Designing a nanobody against an AlpA family phage regulatory protein

Target, an AlpA family phage regulatory protein from Sphingomonadales: MTETANTQPTSPERLVYRQRDLQELLGLSRNAIERLIAEHGLSPPIQLGPRSKGWLASEVHDWLDKRKAEREQRERPERPCA

Starting nanobody binder, numbered sequentially along its chain: QVQLVESGGGSVQAGGSLRLSCAASGNTSIVNAYGWFRQGPGKEREGVASIYSLLGDTYYTDSVKGRFTISQDNAKNTIYLQMNSLKPEDTAMYFCAGARRWDGDGPDESDFDYWGRGTQVTVSS

In silico complex, binder last:
Amino acid sequence: MTETANTQPTSPERLVYRQRDLQELLGLSRNAIERLIAEHGLSPPIQLGPRSKGWLASEVHDWLDKRKAEREQRERPERPCA
Amino acid sequence: QVQLVESGGGSVQAGGSLRLSCAASGNTSIVNAYGWFRQGPGKEREGVASIYSLLGDTYYTDSVKGRFTISQDNAKNTIYLQMNSLKPEDTAMYFCAGARRWDGDGPDESDFDYWGRGTQVTVSS
Repeated sequence: MTETANTQPTSPERLVYRQRDLQELLGLSRNAIERLIAEHGLSPPIQLGPRSKGWLASEVHDWLDKRKAEREQRERPERPCA
Repeated sequence: QVQLVESGGGSVQAGGSLRLSCAASGNTSIVNAYGWFRQGPGKEREGVASIYSLLGDTYYTDSVKGRFTISQDNAKNTIYLQMNSLKPEDTAMYFCAGARRWDGDGPDESDFDYWGRGTQVTVSS
């Protein structure tokens, strides 16, 4: 018994971001990425091979969600109607 | 195709406060960093503060840390510089600038593509 996959769900566009890809995605310089790793909880890159590093896309997106939630907490109106 | 217009400059006594505003318009979606620069009499223009538009991370030059605060209101496309505990050496023309990339360390003038015309801040002794 085989399930026929007549519609393939699209894979995530990327599982891994390289340095240039992450810079373009986030609008950041190399120095800014290093600062975000050091001071703001962005996961460091993982080793992909002997001379190759990249970021797991899942970790980047999880980090973005966390940072956006933190920003929204600061910007949320404090007083809903009573 | 990004316009930046500064306001809020003026004269103030030492120890006082001012808030500068920078209204951004045009194709602002390509701007990922805003910065404030200043140029004092007889001096080169220097970076003062920058902000990463997406997440609000900031940078300040050492001489203004603890006294100046950069912030943004995304709903209004406006960037602010709150300047407290002003000193005569803060006297300068202040410029708002925009960049396609945020550098994180300090605003380098060469990385900023869009510039306002400036607003004068004068701090008296």

Every structure and binding outcome here is a computed prediction, not a measurement.

1. Problem: Binder Asp103, in the CDR3 loop, rests against target Ser29 and hydrogen-bonds to it. What happens on swapping Asp103 to Tyr? Solution: The variant is predicted to destabilize the complex greatly, so the starting design stays. No reliable binding arrangement emerges; the long aromatic side chain may not fit beside Ser29.

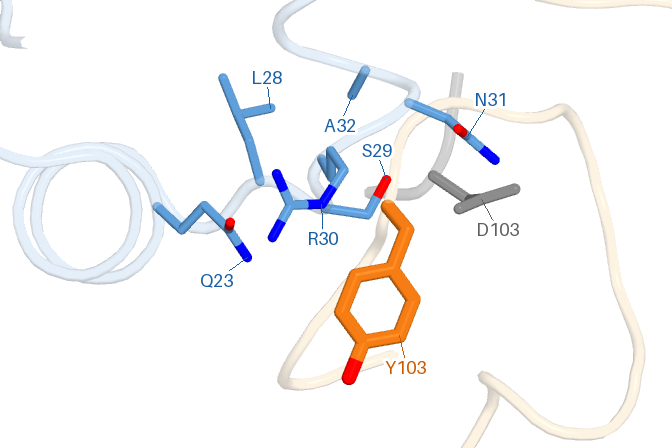
Binder Asp103 (gray) to Tyr (orange), overlaid on the earlier pose, with target Ser29, Asn31 and Ala32 in blue. Throughout, dashed lines are the polar contacts of just the one model drawn; a bond that most other predictions lack is treated as absent in the text.

2. Problem: Binder Tyr59, in CDR2, makes no consistent contact with the target. Does Tyr59 to Pro matter? Solution: Predicted binding is about unchanged, and the swap is not kept. Proline makes no lasting contact either, which suggests that the position contributes little in this design.

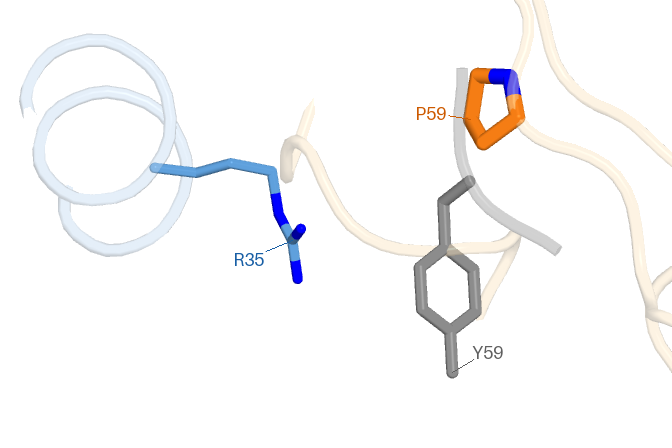
Binder Tyr59 to Pro, with target Arg35.

3. Problem: Binder Tyr52, in CDR2, lies against target Leu26 and Leu28 and hydrogen-bonds to the Leu26 backbone. How does Tyr52 to Val fare together with Asp103 to Asn, beside target Ser29? Solution: The pair underperforms badly in silico and is dropped. Its placement on the target is uncertain. Valine lacks tyrosine's reach and hydroxyl, a plausible cost, but neither swap is tested alone.

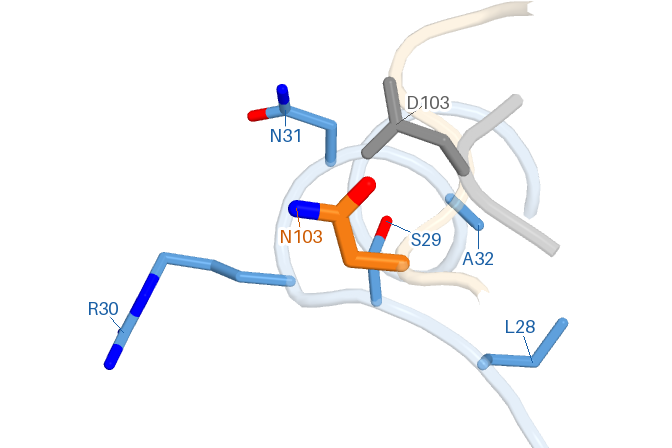
Binder Asp103 to Asn, overlaid on the earlier pose, with target Ser29 and Asn31.

4. Problem: Binder Tyr52 to Phe keeps the ring that meets target Leu26 and Leu28, while Asp103 to Ile puts a hydrophobic group by target Ser29. What do they do together? Solution: They bring a large predicted loss, and neither is kept. No dependable complex is modelled. Both swaps remove side-chain hydrogen bonding, and either could be responsible.

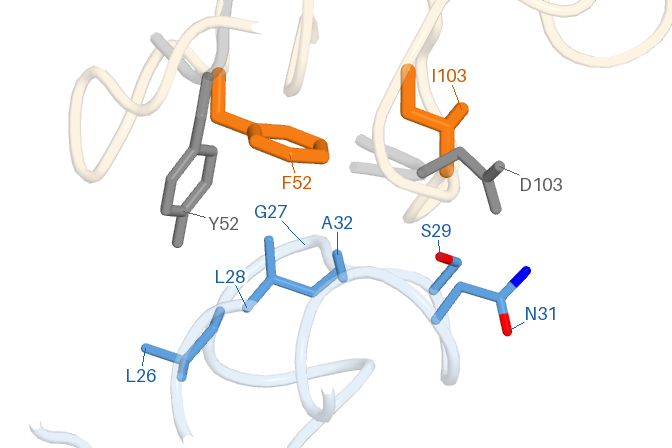
Binder Tyr52 to Phe and Asp103 to Ile, overlaid on the earlier pose, with target Leu26, Leu28 and Ser29.

5. Problem: Binder Leu55, in CDR2, nestles against target Trp63 and Arg67, both helical residues. What follows from Leu55 to Val? Solution: The swap is predicted to destabilize the complex severely and is discarded. The binder finds no clear seat. Valine is still hydrophobic, but it is shorter and branches nearer the backbone, so it probably cannot fill the same space.

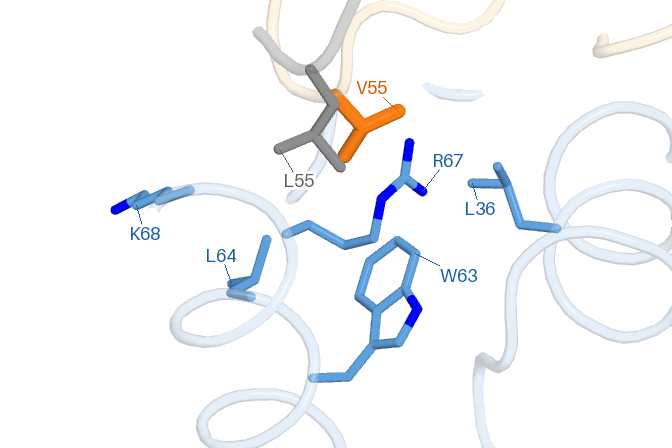
Binder Leu55 to Val, overlaid on the earlier pose, with target Trp63 and Arg67.

6. Problem: Binder Arg101, in CDR3, leans on target Gly27 and Leu28, and binder Tyr52 meets Leu26 and Leu28. What comes of Tyr52 to Asp with Arg101 to Ser? Solution: The predicted loss is large, and both swaps are left behind. The new contacts cannot be assigned. A charge beside the target's leucines may be costly, although the serine's share is unknown.

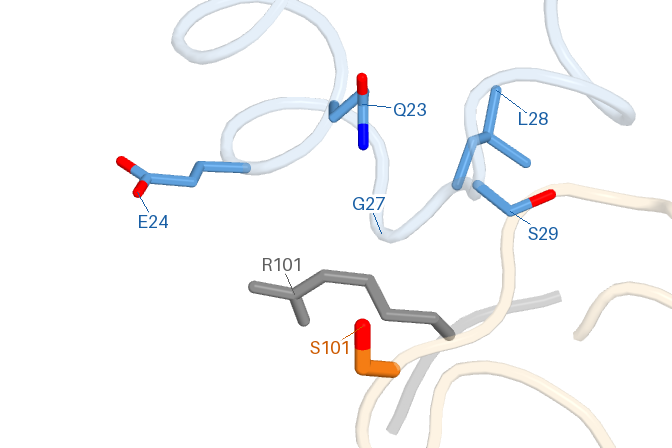
Binder Arg101 to Ser, overlaid on the earlier pose, with target Gly27 and Leu28.

7. Problem: Binder Asp105, in CDR3, hydrogen-bonds to target Asn31, as binder Tyr52 does to the target's Leu26 backbone. How does Tyr52 to Phe with Asp105 to Lys compare? Solution: It underperforms by a wide margin in silico and is set aside. No convincing arrangement appears. The missing hydroxyl, the reversed charge or both could be the cause.

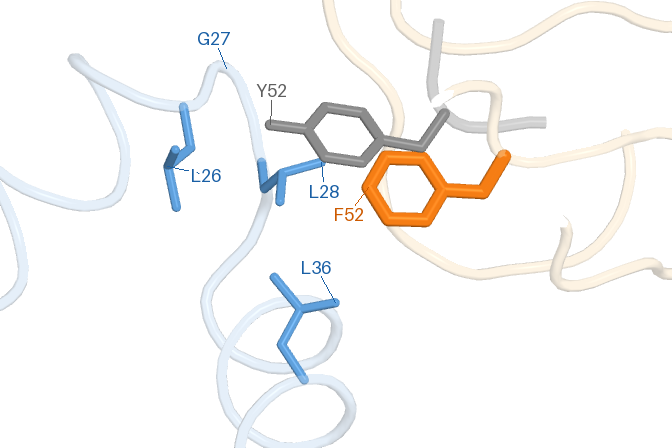
Binder Tyr52 to Phe, with target Leu26, Gly27 and Leu28.

8. Problem: Binder Leu55 to Tyr offers an aromatic ring to the leucine's partners, target Trp63 and Arg67. What is the effect? Solution: There is a large predicted loss, so leucine stays. The variant cannot be placed with confidence. With both smaller valine and larger tyrosine faring poorly, this site appears to select for shape.

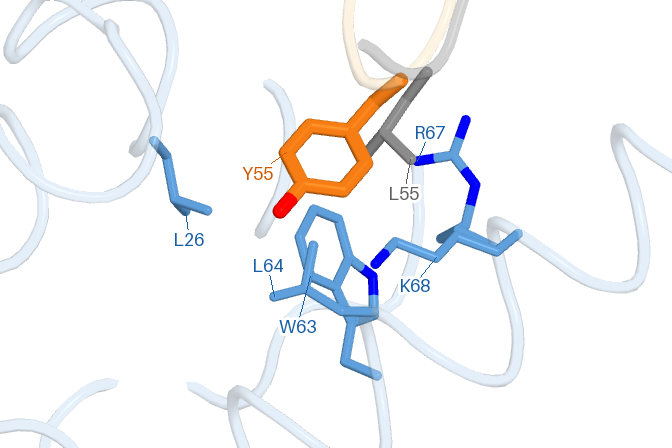
Binder Leu55 to Tyr, overlaid on the earlier pose, with target Trp63 and Arg67.

9. Problem: Binder Trp102, in CDR3, presses on target Leu28 and forms backbone-to-backbone hydrogen bonds with Gly27 and Ser29. What if Trp102 to Phe accompanies Tyr52 to Val, next to target Leu26 and Leu28? Solution: The pair is predicted to destabilize the complex greatly and is not retained. Its binding geometry is unresolved. Shrinking both side chains may uncover Leu28, though their effects cannot be separated.

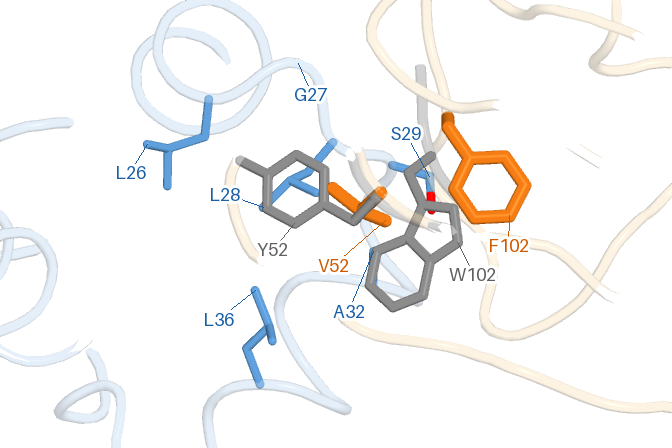
Binder Trp102 to Phe and Tyr52 to Val, overlaid on the earlier pose, with target Leu26, Leu28 and Ser29.

10. Problem: Binder Asp103 still touches and hydrogen-bonds to target Ser29. What does Asp103 to His do? Solution: It outperforms the starting design in silico and becomes the best design so far. Histidine stays against Ser29 without the hydrogen bond, so that bond appears dispensable. Its compact polar ring may fit where tyrosine's does not, but the contacts alone do not explain the gain.

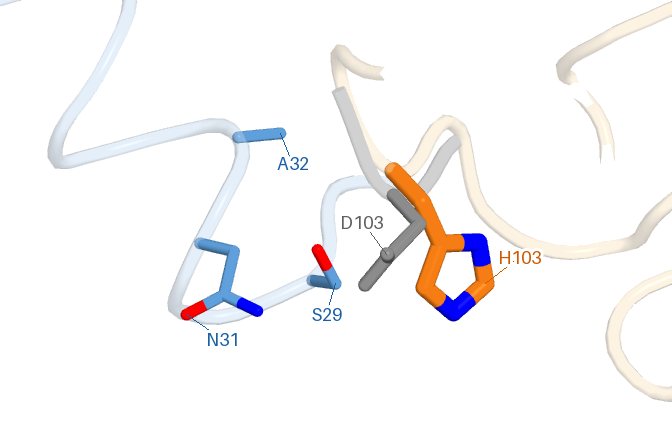
Binder Asp103 to His, with target Ser29, Asn31 and Ala32.

11. Problem: Binder Leu54, in CDR2, hydrogen-bonds through its backbone to target Arg71. With His103 in place, how does Leu54 to Ala fare? Solution: It underperforms the best design so far heavily in silico and is dropped. No trustworthy arrangement is found. Alanine has the same backbone groups, so the hydrogen bond does not explain this; leucine's bulk may help position the loop.

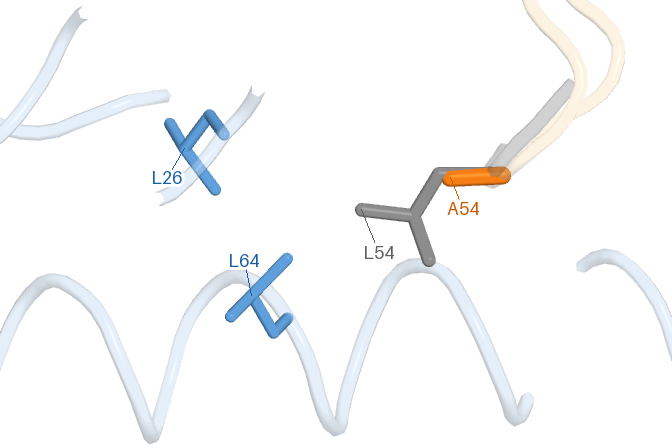
Binder Leu54 to Ala, with target Leu26 and Leu64.

12. Problem: Binder Leu54 to Trp enlarges that same residue, whose backbone meets target Arg71. What results? Solution: The predicted loss is large, and Leu54 remains. The binder has no well-defined position. Tryptophan may crowd a space that alanine underfills, which would favor a medium-sized side chain.

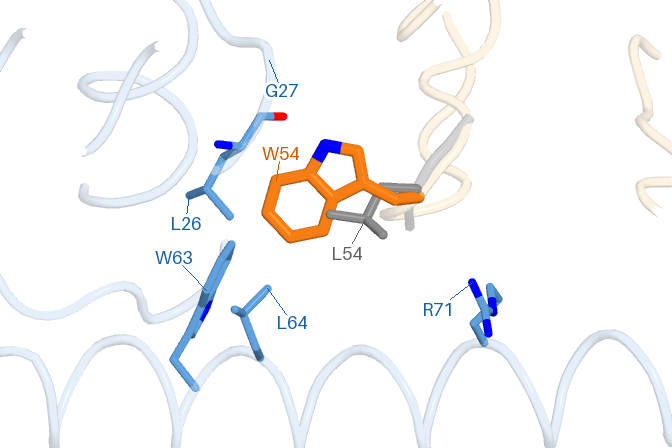
Binder Leu54 to Trp, overlaid on the earlier pose, with target Leu26, Leu64 and Arg71.

13. Problem: Binder Asp57, in CDR2, forms a salt bridge with target Arg67, and binder Arg101 lies along target Gly27 and Leu28. What happens with Asp57 to Tyr and Arg101 to Thr? Solution: The pair is predicted to stabilize the complex and joins His103 in the best design so far. Tyr57 gives up the salt bridge and settles against target Leu36 and His40, while Thr101 touches target Leu28 and Ser29. Burying an aromatic ring may be worth more than a charge pair that competes with water, but neither swap can be credited alone.

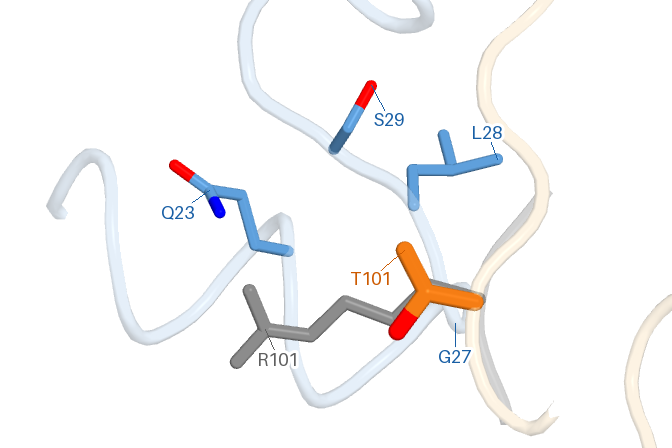
Binder Arg101 to Thr, with target Gly27, Leu28 and Ser29.

14. Problem: Binder Trp102 now touches target Ala32 as well as Leu28, and keeps its backbone bonds to Gly27 and Ser29. What does Trp102 to Asp bring? Solution: It brings a large predicted loss and is rejected. No credible binding geometry remains. A small charged side chain probably cannot replace the broad ring covering these hydrophobic residues, even though its backbone could make the same bonds.

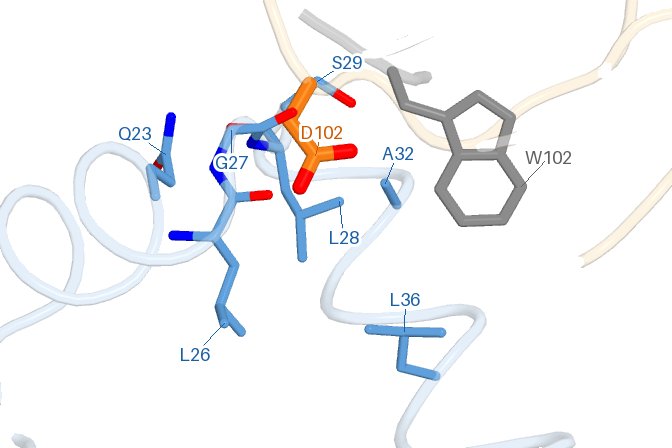
Binder Trp102 to Asp, overlaid on the earlier pose, with target Leu28, Ser29 and Ala32.

15. Problem: Binder Tyr59 now rests on target Arg35, while binder Tyr52 touches target Leu28 and bonds to the Leu26 backbone. How do Tyr52 to Asn and Tyr59 to Phe perform? Solution: They underperform sharply in silico, and both tyrosines stay. The modelled complex is too uncertain to show contacts. Asparagine may be too short to stand in at position 52, though the hydroxyl lost at 59 could also matter.

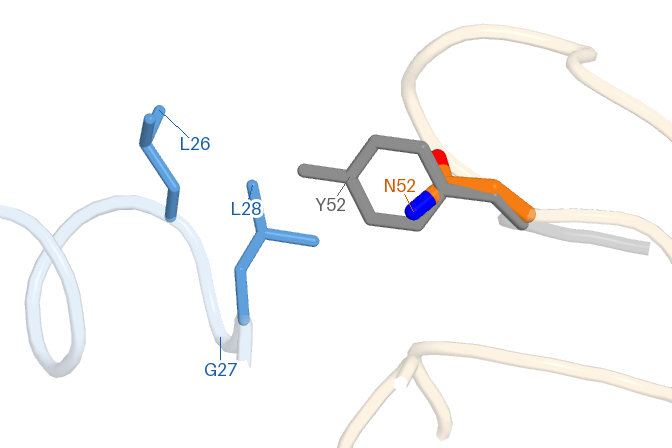
Binder Tyr52 to Asn, with target Leu26, Gly27 and Leu28.

16. Problem: Binder Gly104, in CDR3, hydrogen-bonds through its backbone to target Arg35, which binder Tyr59 also touches. What is the effect of Tyr59 to Phe with Gly104 to Thr? Solution: The variant is predicted to destabilize the complex and is not kept. Thr104 meets target Ala32 and Arg35, and binder Tyr52 regains packing against target Leu26, but the backbone bond to Arg35 disappears and Phe59 has no steady partner. The added packing seems not to repay the looser hold on Arg35.

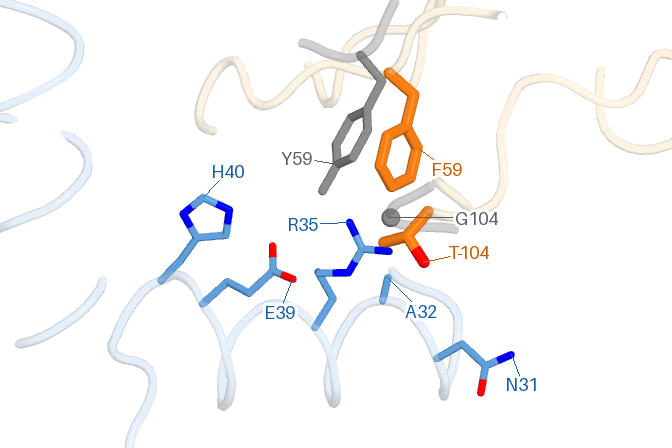
Binder Gly104 to Thr and Tyr59 to Phe, with target Ala32 and Arg35.

17. Problem: Binder Leu55 now sits against target Trp63, Arg67 and Lys68, its backbone bonding to Arg74, while binder Gly56 grazes target Arg71 and Arg74. What follows from Leu55 to Ile with Gly56 to Asn? Solution: A large predicted loss follows, and the pair is discarded. The binder cannot be reliably positioned. Isoleucine's different branching may spoil the fit, or the loop may need glycine's flexibility.

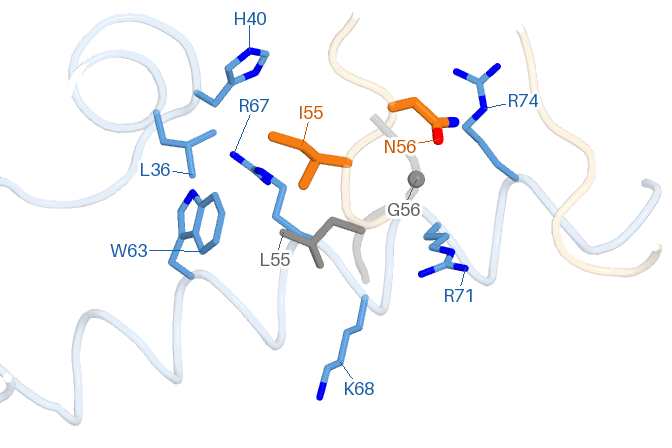
Binder Leu55 to Ile and Gly56 to Asn, with target Trp63, Arg67, Arg71 and Arg74.

18. Problem: Binder Asn32, in CDR1, lies against target Gly27, which binder Arg100, in CDR3, only brushes. How does Asn32 to Arg with Arg100 to Gly compare? Solution: It underperforms in silico and is dropped. Arg32 reaches target Leu26 as well as Gly27, binder Leu54 also gains contact with Leu26, and Gly100 still brushes Gly27. These contacts do not explain the loss; glycine might make CDR3 too mobile.

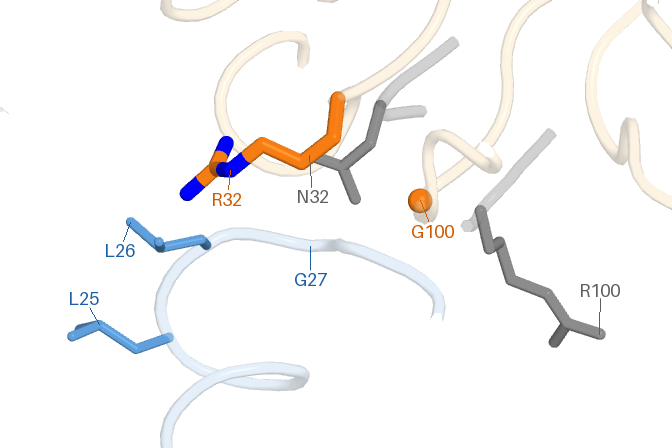
Binder Asn32 to Arg and Arg100 to Gly, with target Leu26 and Gly27.

19. Problem: Binder Ser53, in CDR2, only skims target Arg71, as binder Arg100 does target Gly27. What comes of Ser53 to Lys with Arg100 to Lys? Solution: The pair gives a predicted gain and is carried forward. Each lysine makes the same glancing contact as its predecessor, so the contacts offer no explanation. An indirect effect on loop shape is possible, from either swap or both.

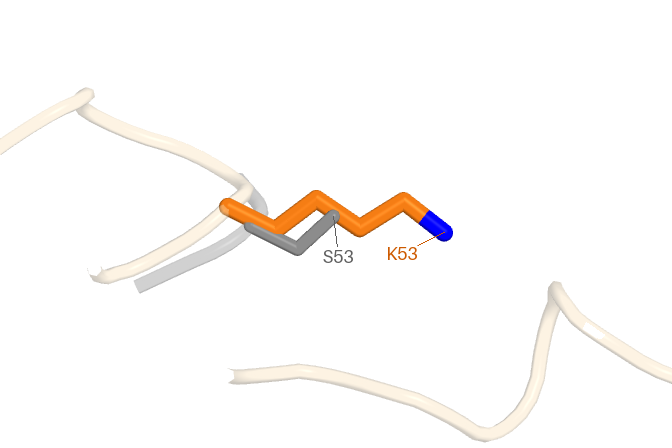
Binder Ser53 to Lys, with no target residue near enough to be drawn.

The best design overall is variant 19: QVQLVESGGGSVQAGGSLRLSCAASGNTSIVNAYGWFRQGPGKEREGVASIYKLLGYTYYTDSVKGRFTISQDNAKNTIYLQMNSLKPEDTAMYFCAGAKTWHGDGPDESDFDYWGRGTQVTVSS

It carries Ser53 to Lys, Asp57 to Tyr, Arg100 to Lys, Arg101 to Thr and Asp103 to His. It far outperforms the starting design in silico, although its interface is predicted with only moderate confidence.

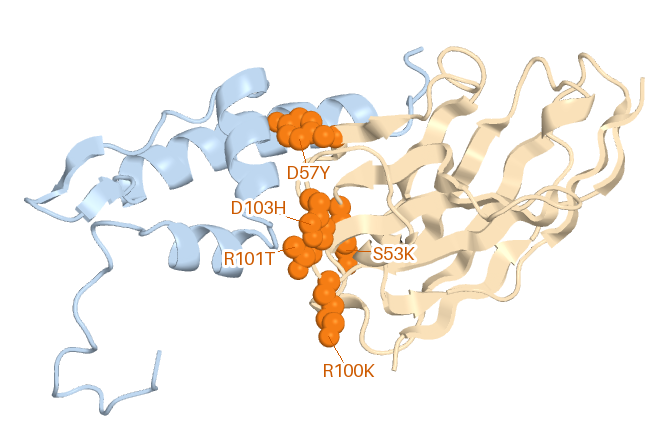
The whole final complex, with the target pale blue, the binder pale orange and side chains that differ from the start as orange spheres.

The predictions favor a binder that holds the target's stretch from Leu26 to Ser29 with aromatic packing and hydrogen bonds to the backbone. Binder Trp102 pairs with that backbone and covers target Leu28 and Ala32, while binder Tyr52 adds its ring and a bond to target Leu26. Every replacement of Tyr52 comes with a large predicted loss, though always alongside another swap. Beside target Ser29, binder position 103 does better with histidine than aspartate, and far worse with tyrosine.

Along the target's helical surface from Trp63 to Arg74, the predictions favor leucine at binder positions 54 and 55. Near target Leu36 and His40 they favor binder Tyr57, tested only with Thr101. Binder Tyr59 and the Gly104 backbone both hydrogen-bond to target Arg35 in the final model and seem worth keeping. Binder Asn32 touches target Gly27, and framework Gln72 adds an untested hydrogen bond to target Glu75. The binder's lysines at 53 and 100 are favored as a pair, for unclear reasons.

The predictions argue against shrinking or enlarging the binder's two leucines, putting a small charged residue at 102, or trading away the hold on target Arg35 for extra packing. Additional contacts do not by themselves mean stronger predicted binding.